The target is an HPt domain-containing protein from Bordetella, and the sequence used may be just one domain of it: MLLDLQTLAELYPDRAGRCQFLRRAVEILRDDRRDLRRALAGRACARAGDLAHRIQGSVAFLTGQPEQAASLLQPLARAIKQGLPPGSQQVQDIAQAHLLALESTIEKTIGELEP

The starting design is a 63-residue minibinder: MSRRKKVRKILKEIAQLLKELLEAVEKALPGSSEEEKKKAKDEVYDSVFDIMVDVYMEALKEQ

Structure prediction before any mutation:
């Protein structure tokens, strides 16, 4: 999943400002992903659901691909609503792996923008 | 103006607000440490990021 670099450049034409925004955005995403993992491990389903919804919106905004964000996070949101039934670990692992990949893409982009 | 164009205009206005808020934080804390300035700026980024996500996602729901 790729960043919507065209929209980001339109919103933040200044390269330094765009880099600063992305630096904070990746920290927010990383914190939310880690919080989600902890909430799932503790079976805190109400909090996990809130985090999954928040992360879906963040991914949709950052990538400009709301359908792909939904495809990634809605299966997890459904598993959470069902109380994390047996077999839901695969859905959790898929979401974590894709979010980690997006964080890496953001870090790479930041590295390309830094002087 | 189309809905996508309106959303992008609103997002641009929010991005300009972020820039102005960050400048205001810098001016309000001239004697503060770099750590204190960073913390204040991070809070502004967090708030603005949440607003931008909400605006973007609300525009999608009108479909």
């Amino acid at each position: 999943m790729l960043l919507d670099l065209q929209t980001l450049a339109e919103l933040y034409p200044d390269r330094a400002g765009r880099c600063q925004f992305l630096r904070r955005a990746v920290e927010i995403l990383r914190d939310d992903r880690r919080d989600l993992r902890r909430a799932l491990a503790g079976r805190a389903c109400a909090r996990a659901g809130d985090l999954a919804h928040r992360i879906q919106g963040s991914v949709a905004f950052l990538t400009g691909q709301p359908e792909q964000a939904a495809s990634l996070l809605q299966p997890l949101a459904r598993a959470i609503k069902q109380g994390l039934p047996p077999g839901s670990q695969q859905v959790q692992d898929i979401a974590q792996a894709h979010l980690l990949a997006l964080e890496s893409t953001i870090e790479k982009t930041i590295g390309e923008l830094e002087p | 103006m189309s809905r996508r164009k309106k959303v992008r205009k609103i997002l641009k206005e929010i991005a300009q607000l972020l820039k102005e808020l960050l400048e205001a934080v810098e001016k309000a804390l001239p004697g503060s440490s770099e750590e204190e300035k960073k913390k204040a700026k991070d809070e502004v980024y967090d708030s603005v990021f949440d607003i931008m996500v909400d605006v973007y996602m609300e525009a999608l729901k009108e479909q």

All structures and outcomes here come from computational prediction, not measurement, and real binding may differ.

The binder meets a mostly helical face of the target with two helices of its own. On helix 2, F49 sits among target F21, A25, I28, S58, F61 and L62. Beside it, M52, V53 and Y56 surround target F61, while M57 reaches target G57 and A60, and L60 meets target P66. Binder Y45 lies across target Q20, F21 and R24. Binder D42 and D46 form salt bridges with target R24, and D50 forms one with target R54.

Helix 1 covers a neighboring patch. Its R8 and K12 pair with target E10, while its L11, A15 and L18 lie against target L11 and Y12. This design is the first lead, and each mutant is made from and compared with the current lead.

## Mutant 1: D42→F

D42→F is predicted to reduce binding sharply. On helix 2, the aspartate forms a salt bridge with target R24 while sitting near the like-charged target E27. Phenylalanine still touches R24 but has neither charge interaction. A large hydrophobic ring is probably a poor match for this charged patch.

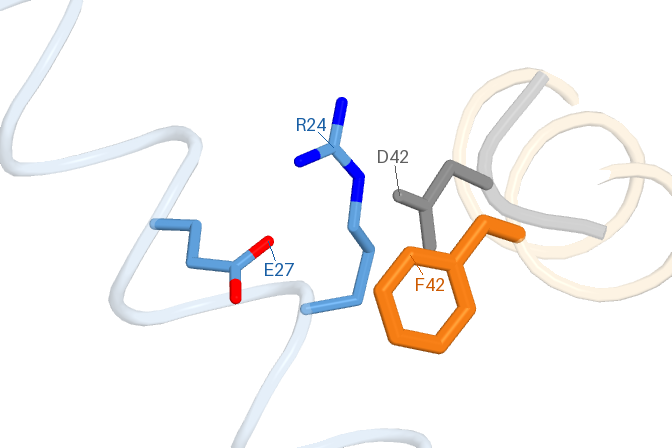
Binder D42→F beside target R24 and E27, with the old side chain in gray, the new one in orange and target residues in blue. Dashes in these pictures mark polar contacts in a single prediction; the description keeps to bonds found in a majority of the models.

## Mutant 2: D42→N

Against the current lead, D42→N is predicted to leave binding about the same. Asparagine stays against target R24, giving up the salt bridge along with the likely repulsion from target E27. Those effects may cancel. Since phenylalanine also removes the charge, its penalty more likely comes from bulk or lack of polarity.

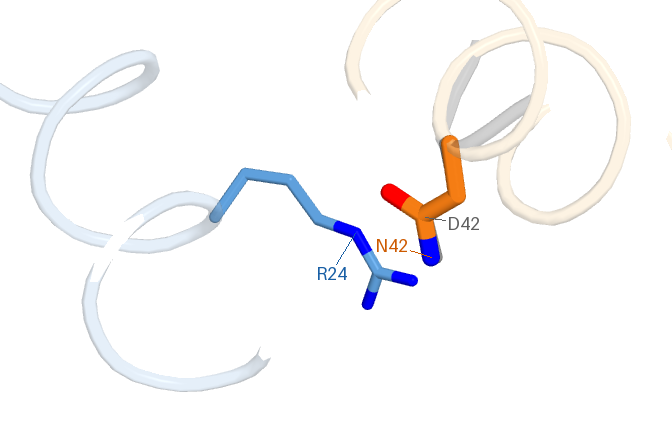
Binder D42→N beside target R24.

## Mutant 3: Y56→W

The predicted binding call for Y56→W is a large loss. Tyrosine, late in helix 2, rests against target A60 and F61. With tryptophan the binder has no reliable placement, so there are no new contacts to read. The larger ring system may not fit where the tyrosine does.

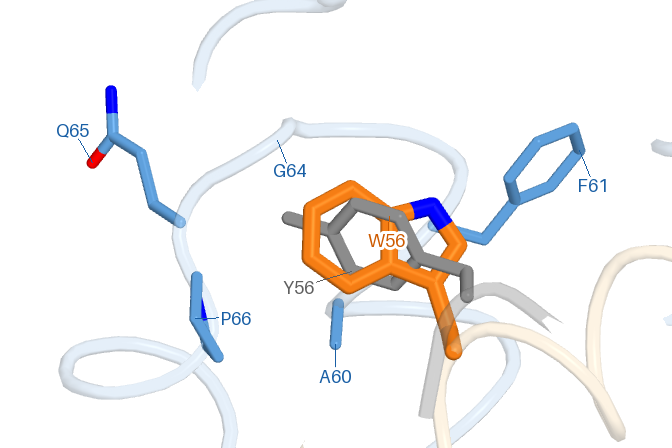
Binder Y56→W with target A60, F61, G64, Q65 and P66.

## Mutant 4: Y45→P

For Y45→P, the prediction is much weaker binding. Tyrosine lies along target Q20, F21 and R24 and hydrogen-bonds to Q20, whereas the mutant cannot be placed with confidence. Proline lacks the backbone NH needed for helical hydrogen bonding, so it probably distorts helix 2 as well as removing a broad contact surface.

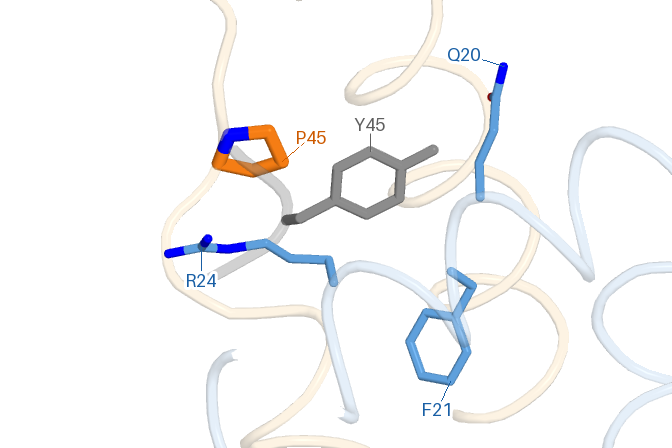
Binder Y45→P, overlaid on the earlier design's pose, with target Q20, F21 and R24.

## Mutant 5: A15→Y

Compared with the current lead, A15→Y is predicted to make a poorer binder. The helix 1 alanine sits against target L11 and Y12. Tyrosine keeps those neighbors, reaches target P13 and hydrogen-bonds to target D14. The added contacts bring no net benefit, perhaps because a ring is hard to accommodate where a methyl group already touches the target.

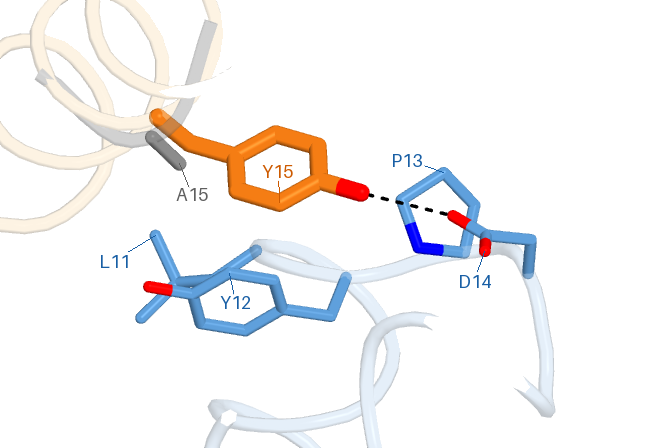
Binder A15→Y with target L11, Y12, P13 and D14.

## Mutant 6: V53→N

The binding call for V53→N is a large predicted loss. Valine, on helix 2, fits against target G57, S58 and F61. Asparagine keeps G57 and S58 and hydrogen-bonds to the serine, but loses F61. Elsewhere, binder L11 picks up target F61 and binder M57 reaches target Q56, while binder D42 loses its salt bridge and D46 leaves target I28. The new hydrogen bond seems a poor trade for a snug hydrophobic fit.

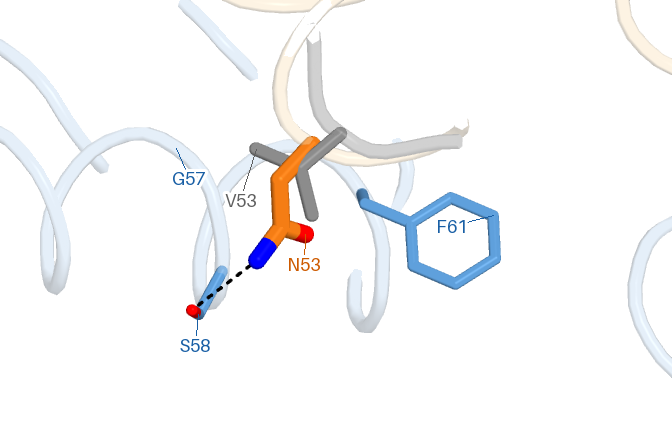
Binder V53→N with target G57, S58 and F61.

## Mutant 7: D42→P

D42→P is predicted to weaken binding greatly. The aspartate's pairing with target R24 is gone, and no dependable pose emerges. Asparagine is tolerated without that salt bridge, so proline's disturbance of the helix 2 backbone is the likelier cause.

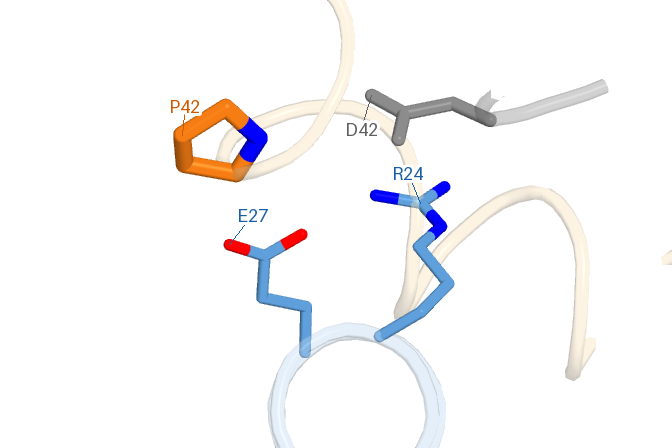
Binder D42→P, overlaid on the earlier design's pose, with target R24 and E27.

## Mutant 8: A28→S

Against the current lead, A28→S leaves predicted binding essentially unchanged. Neither residue at this helix 1 position makes a consistent contact with the target, so the added hydroxyl appears to have little to act on.

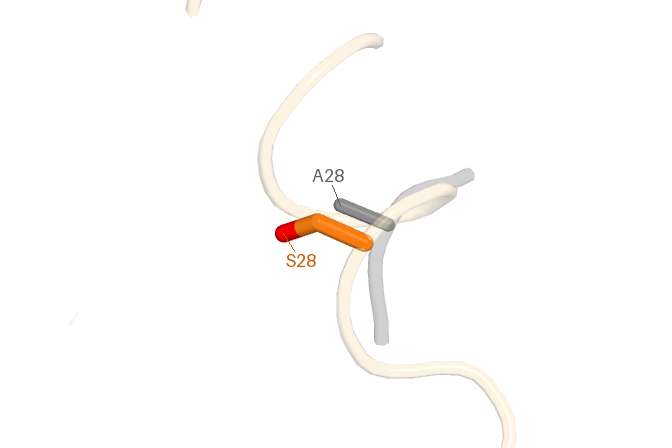
Binder A28→S, with no target residue close enough to be drawn.

## Mutant 9: M52→A

The predicted call for M52→A is a large loss of binding. From helix 2, methionine spans target F21 and F61, while alanine reaches only F61. Binder L11 gains contact with target F61 and binder D42 hydrogen-bonds to target Q20, but binder K12 and A15 lose their close fit against target E10 and Y12, respectively. Shortening the side chain probably leaves a gap that the interface shifts around but cannot fill.

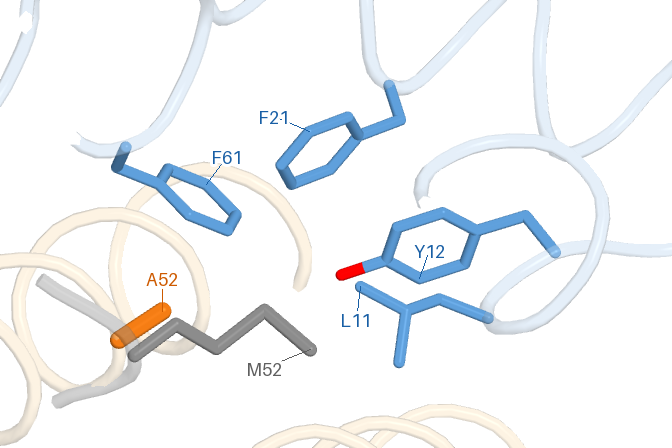
Binder M52→A with target L11, Y12, F21 and F61.

## Mutant 10: A15→M

For A15→M, the prediction is a steep drop in binding. Alanine touches target L11 and Y12, whereas methionine keeps Y12 and trades L11 for target F21. New contacts appear at binder L11, K12 and M57, but binder V53 loses target F61. Even a flexible side chain seems too large here, and it may push helix 2 out of its fit.

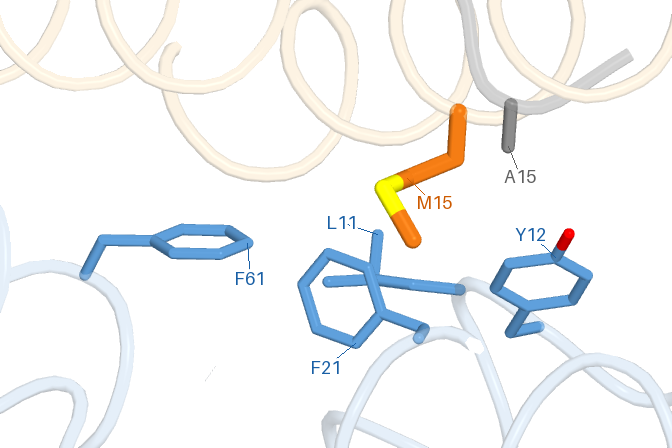
Binder A15→M with target L11, Y12, F21 and F61.

## Mutant 11: Y45→L

Relative to the current lead, Y45→L is predicted to bind about as well. Leucine covers the same target residues, Q20, F21 and R24, without the hydrogen bond to Q20. This suggests that the position needs neither a ring nor a hydroxyl, provided it offers nonpolar surface and supports the helix.

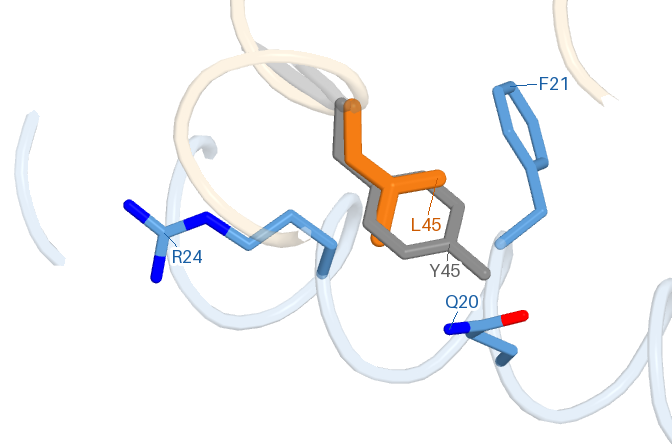
Binder Y45→L with target Q20, F21 and R24.

## Mutant 12: R8→M

The predicted binding call for R8→M is a gain. On helix 1, arginine offers a salt bridge to target E10, whereas methionine lies against target T7, E10 and L11. Binder R4 now forms a salt bridge with E10, and binder A15 loses contact with target L11. The benefit probably comes from covering the nonpolar parts of this patch while the glutamate still has a partner. The mutation is carried forward in the new lead.

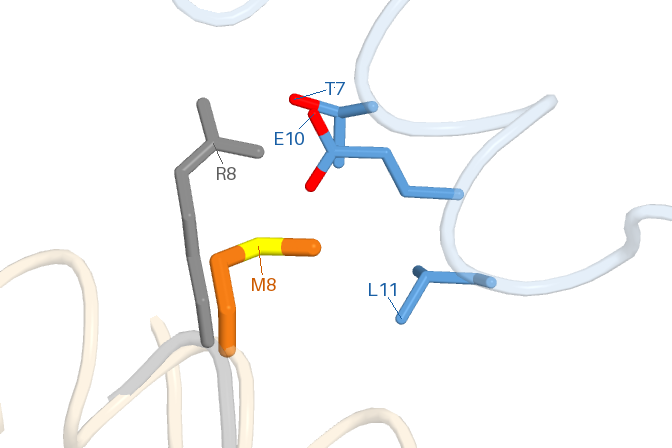
Binder R8→M with target T7, E10 and L11.

## Mutant 13: M57→T

M57→T is predicted to reduce binding. In the current lead, this helix 2 methionine touches target G57, and threonine does too. Farther away, binder R4 loses its salt bridge to target E10, and binder K38 is no longer near the like-charged target R24. The local contacts do not explain the loss, though a short, β-branched side chain may cover less surface and favor the helix less.

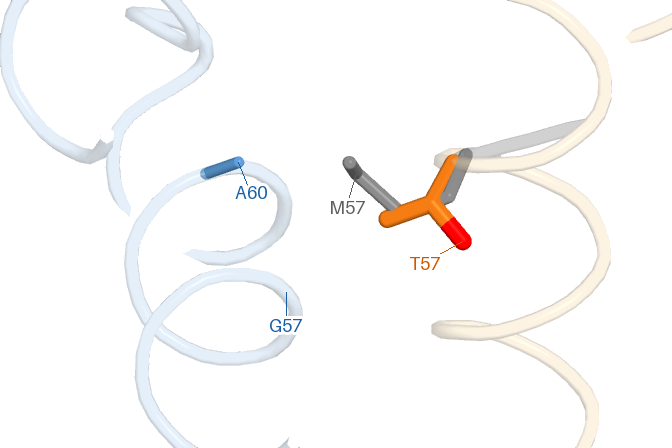
Binder M57→T with target G57 and A60.

## Mutant 14: L18→E

Against the current lead, L18→E is predicted to make a better binder. Leucine, on helix 1, rests against target Y12. Glutamate keeps that contact and adds a hydrogen bond to the tyrosine, which plausibly explains the gain, since its methylenes can meet the ring while its carboxylate accepts the bond. Elsewhere, binder D42 is no longer close to target E27, and binder Y45 loses its hydrogen bond to target Q20. This mutant becomes the current lead, carrying R8→M and L18→E.

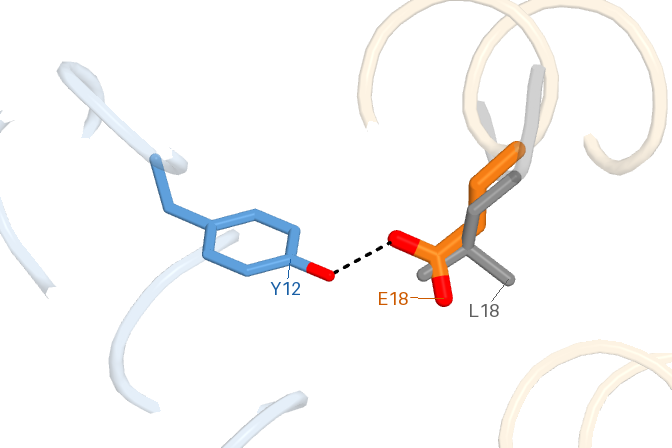
Binder L18→E beside target Y12.

## Mutant 15: R4→H

The predicted binding call for R4→H is little or no change. Near the start of helix 1, arginine hydrogen-bonds to target T7 and forms a salt bridge with target E10. Histidine holds no lasting contact, though binder M52 gains one with target L11. These polar links may be worth little at the edge of the interface, which suggests that R8→M owes more to the methionine itself. The lead keeps R4.

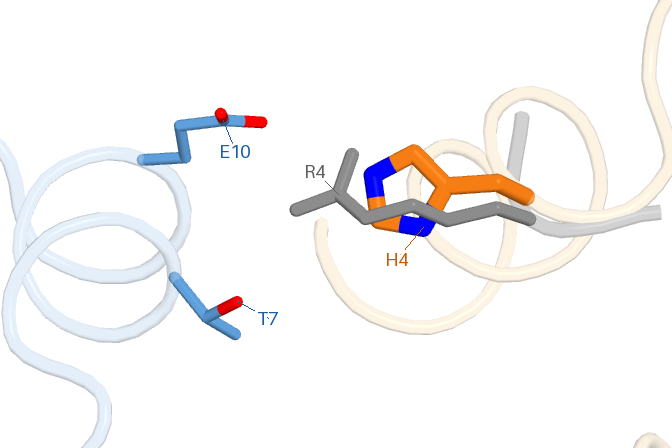
Binder R4→H with target T7 and E10.

## Mutant 16: Y45→M

Y45→M is predicted to enhance binding. In the current lead, tyrosine touches target Q20 and R24 without a hydrogen bond, and methionine touches the same residues, so the contacts do not account for the gain. A flexible, helix-friendly chain may settle better along their aliphatic stems. Leucine's neutral result comes from an earlier lead, so the two substitutions are not directly comparable. Y45→M joins R8→M and L18→E in the new lead.

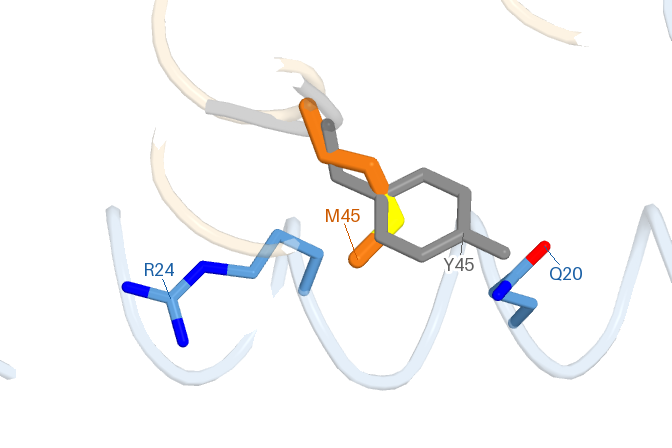
Binder Y45→M with target Q20 and R24.

## Mutant 17: A15→F

Against the current lead, A15→F is predicted to leave a much poorer binder. Both alanine and phenylalanine touch target Y12, so the ring gains no new partner. Together with tyrosine and methionine, this points to a lack of room at position 15. Tyrosine's smaller penalty, in the starting design, may reflect partial compensation from its hydrogen bond to target D14.

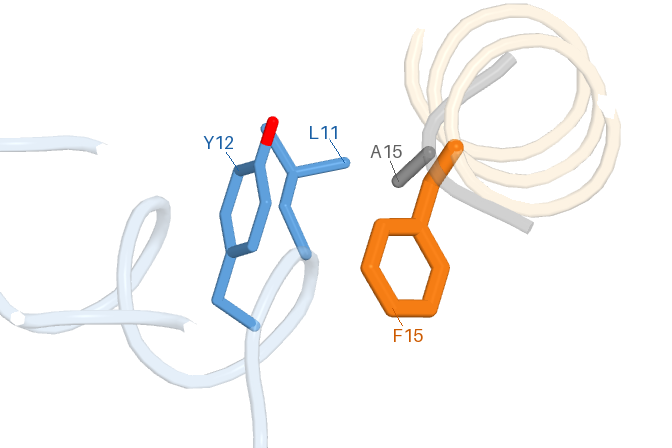
Binder A15→F with target L11 and Y12.

## Mutant 18: F49→P

The binding call for F49→P is a large predicted loss. Phenylalanine fills the site lined by target F21, A25, I28, S58, F61 and L62. Proline keeps F21 and I28 and touches target R24, but no longer reaches the rest. Binder M52 picks up target Y12 and F21, while binder D42 and M45 lose their close fit against R24. An emptied pocket and a strained helix 2 probably both contribute, and this mutant cannot separate them.

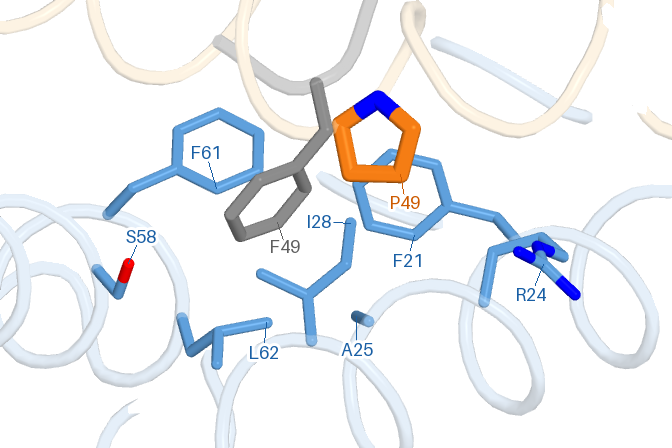
Binder F49→P with target F21, R24, A25, I28, S58, F61 and L62.

## Mutant 19: L60→V

For L60→V, the prediction is about the same binding. Near the end of helix 2, both side chains touch target P66, and binder M57 regains contact with target A60. This peripheral position seems to accept a smaller hydrophobic residue. The lead keeps L60.

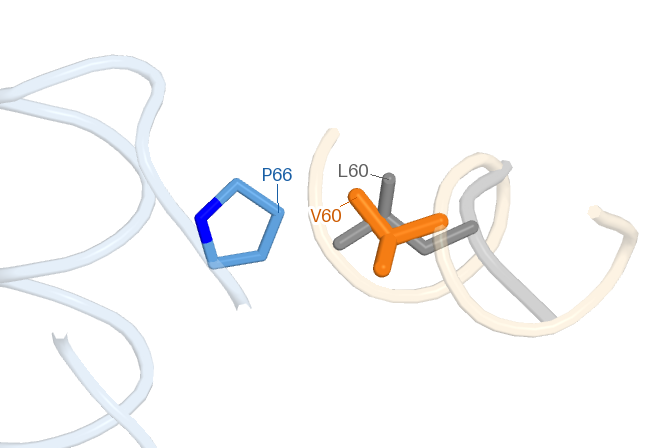
Binder L60→V beside target P66.

## The final design

The best design overall carries R8→M, L18→E and Y45→M: MSRRKKVMKILKEIAQLEKELLEAVEKALPGSSEEEKKKAKDEVMDSVFDIMVDVYMEALKEQ

Its interface is modelled with confidence, and it is predicted to bind far better than the starting design.

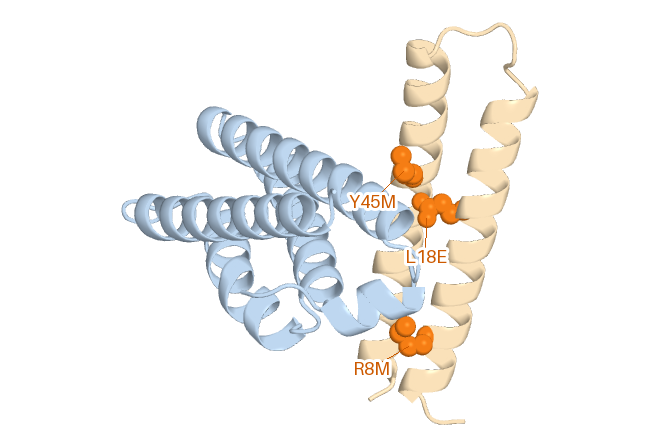
The whole final complex, with the target in pale blue, the binder in pale orange and the side chains that differ from the start as orange spheres.

## What this target wants

The predictions favor an unbroken helix 2 with a close hydrophobic fit around target F21 and F61. Binder F49 fills the central pocket, supported by a long nonpolar side chain at 52, a compact one at 53 and tyrosine at 56. Methionine is favored at 45, along target Q20 and R24, and is preferred to threonine at 57. Position 60 accepts leucine or valine.

On helix 1, the predictions favor methionine at 8 over target T7, E10 and L11, a small residue at 15, and glutamate at 18 to hydrogen-bond with target Y12.

Binder position 42 appears to suit a small polar residue, charged or neutral, and the salt bridge from binder R4 appears dispensable. Binder D46 and D50 keep their salt bridges to target R24 and R54, but neither is mutated here, so their worth is untested.

The changes predicted to cost most are proline in helix 2, bulk at 15 or 42, tryptophan at 56, alanine at 52 and asparagine at 53. An extra hydrogen bond seems to help when it preserves the existing fit, as at 18, but not when it comes with crowding or a lost hydrophobic contact, as at 15 and 53.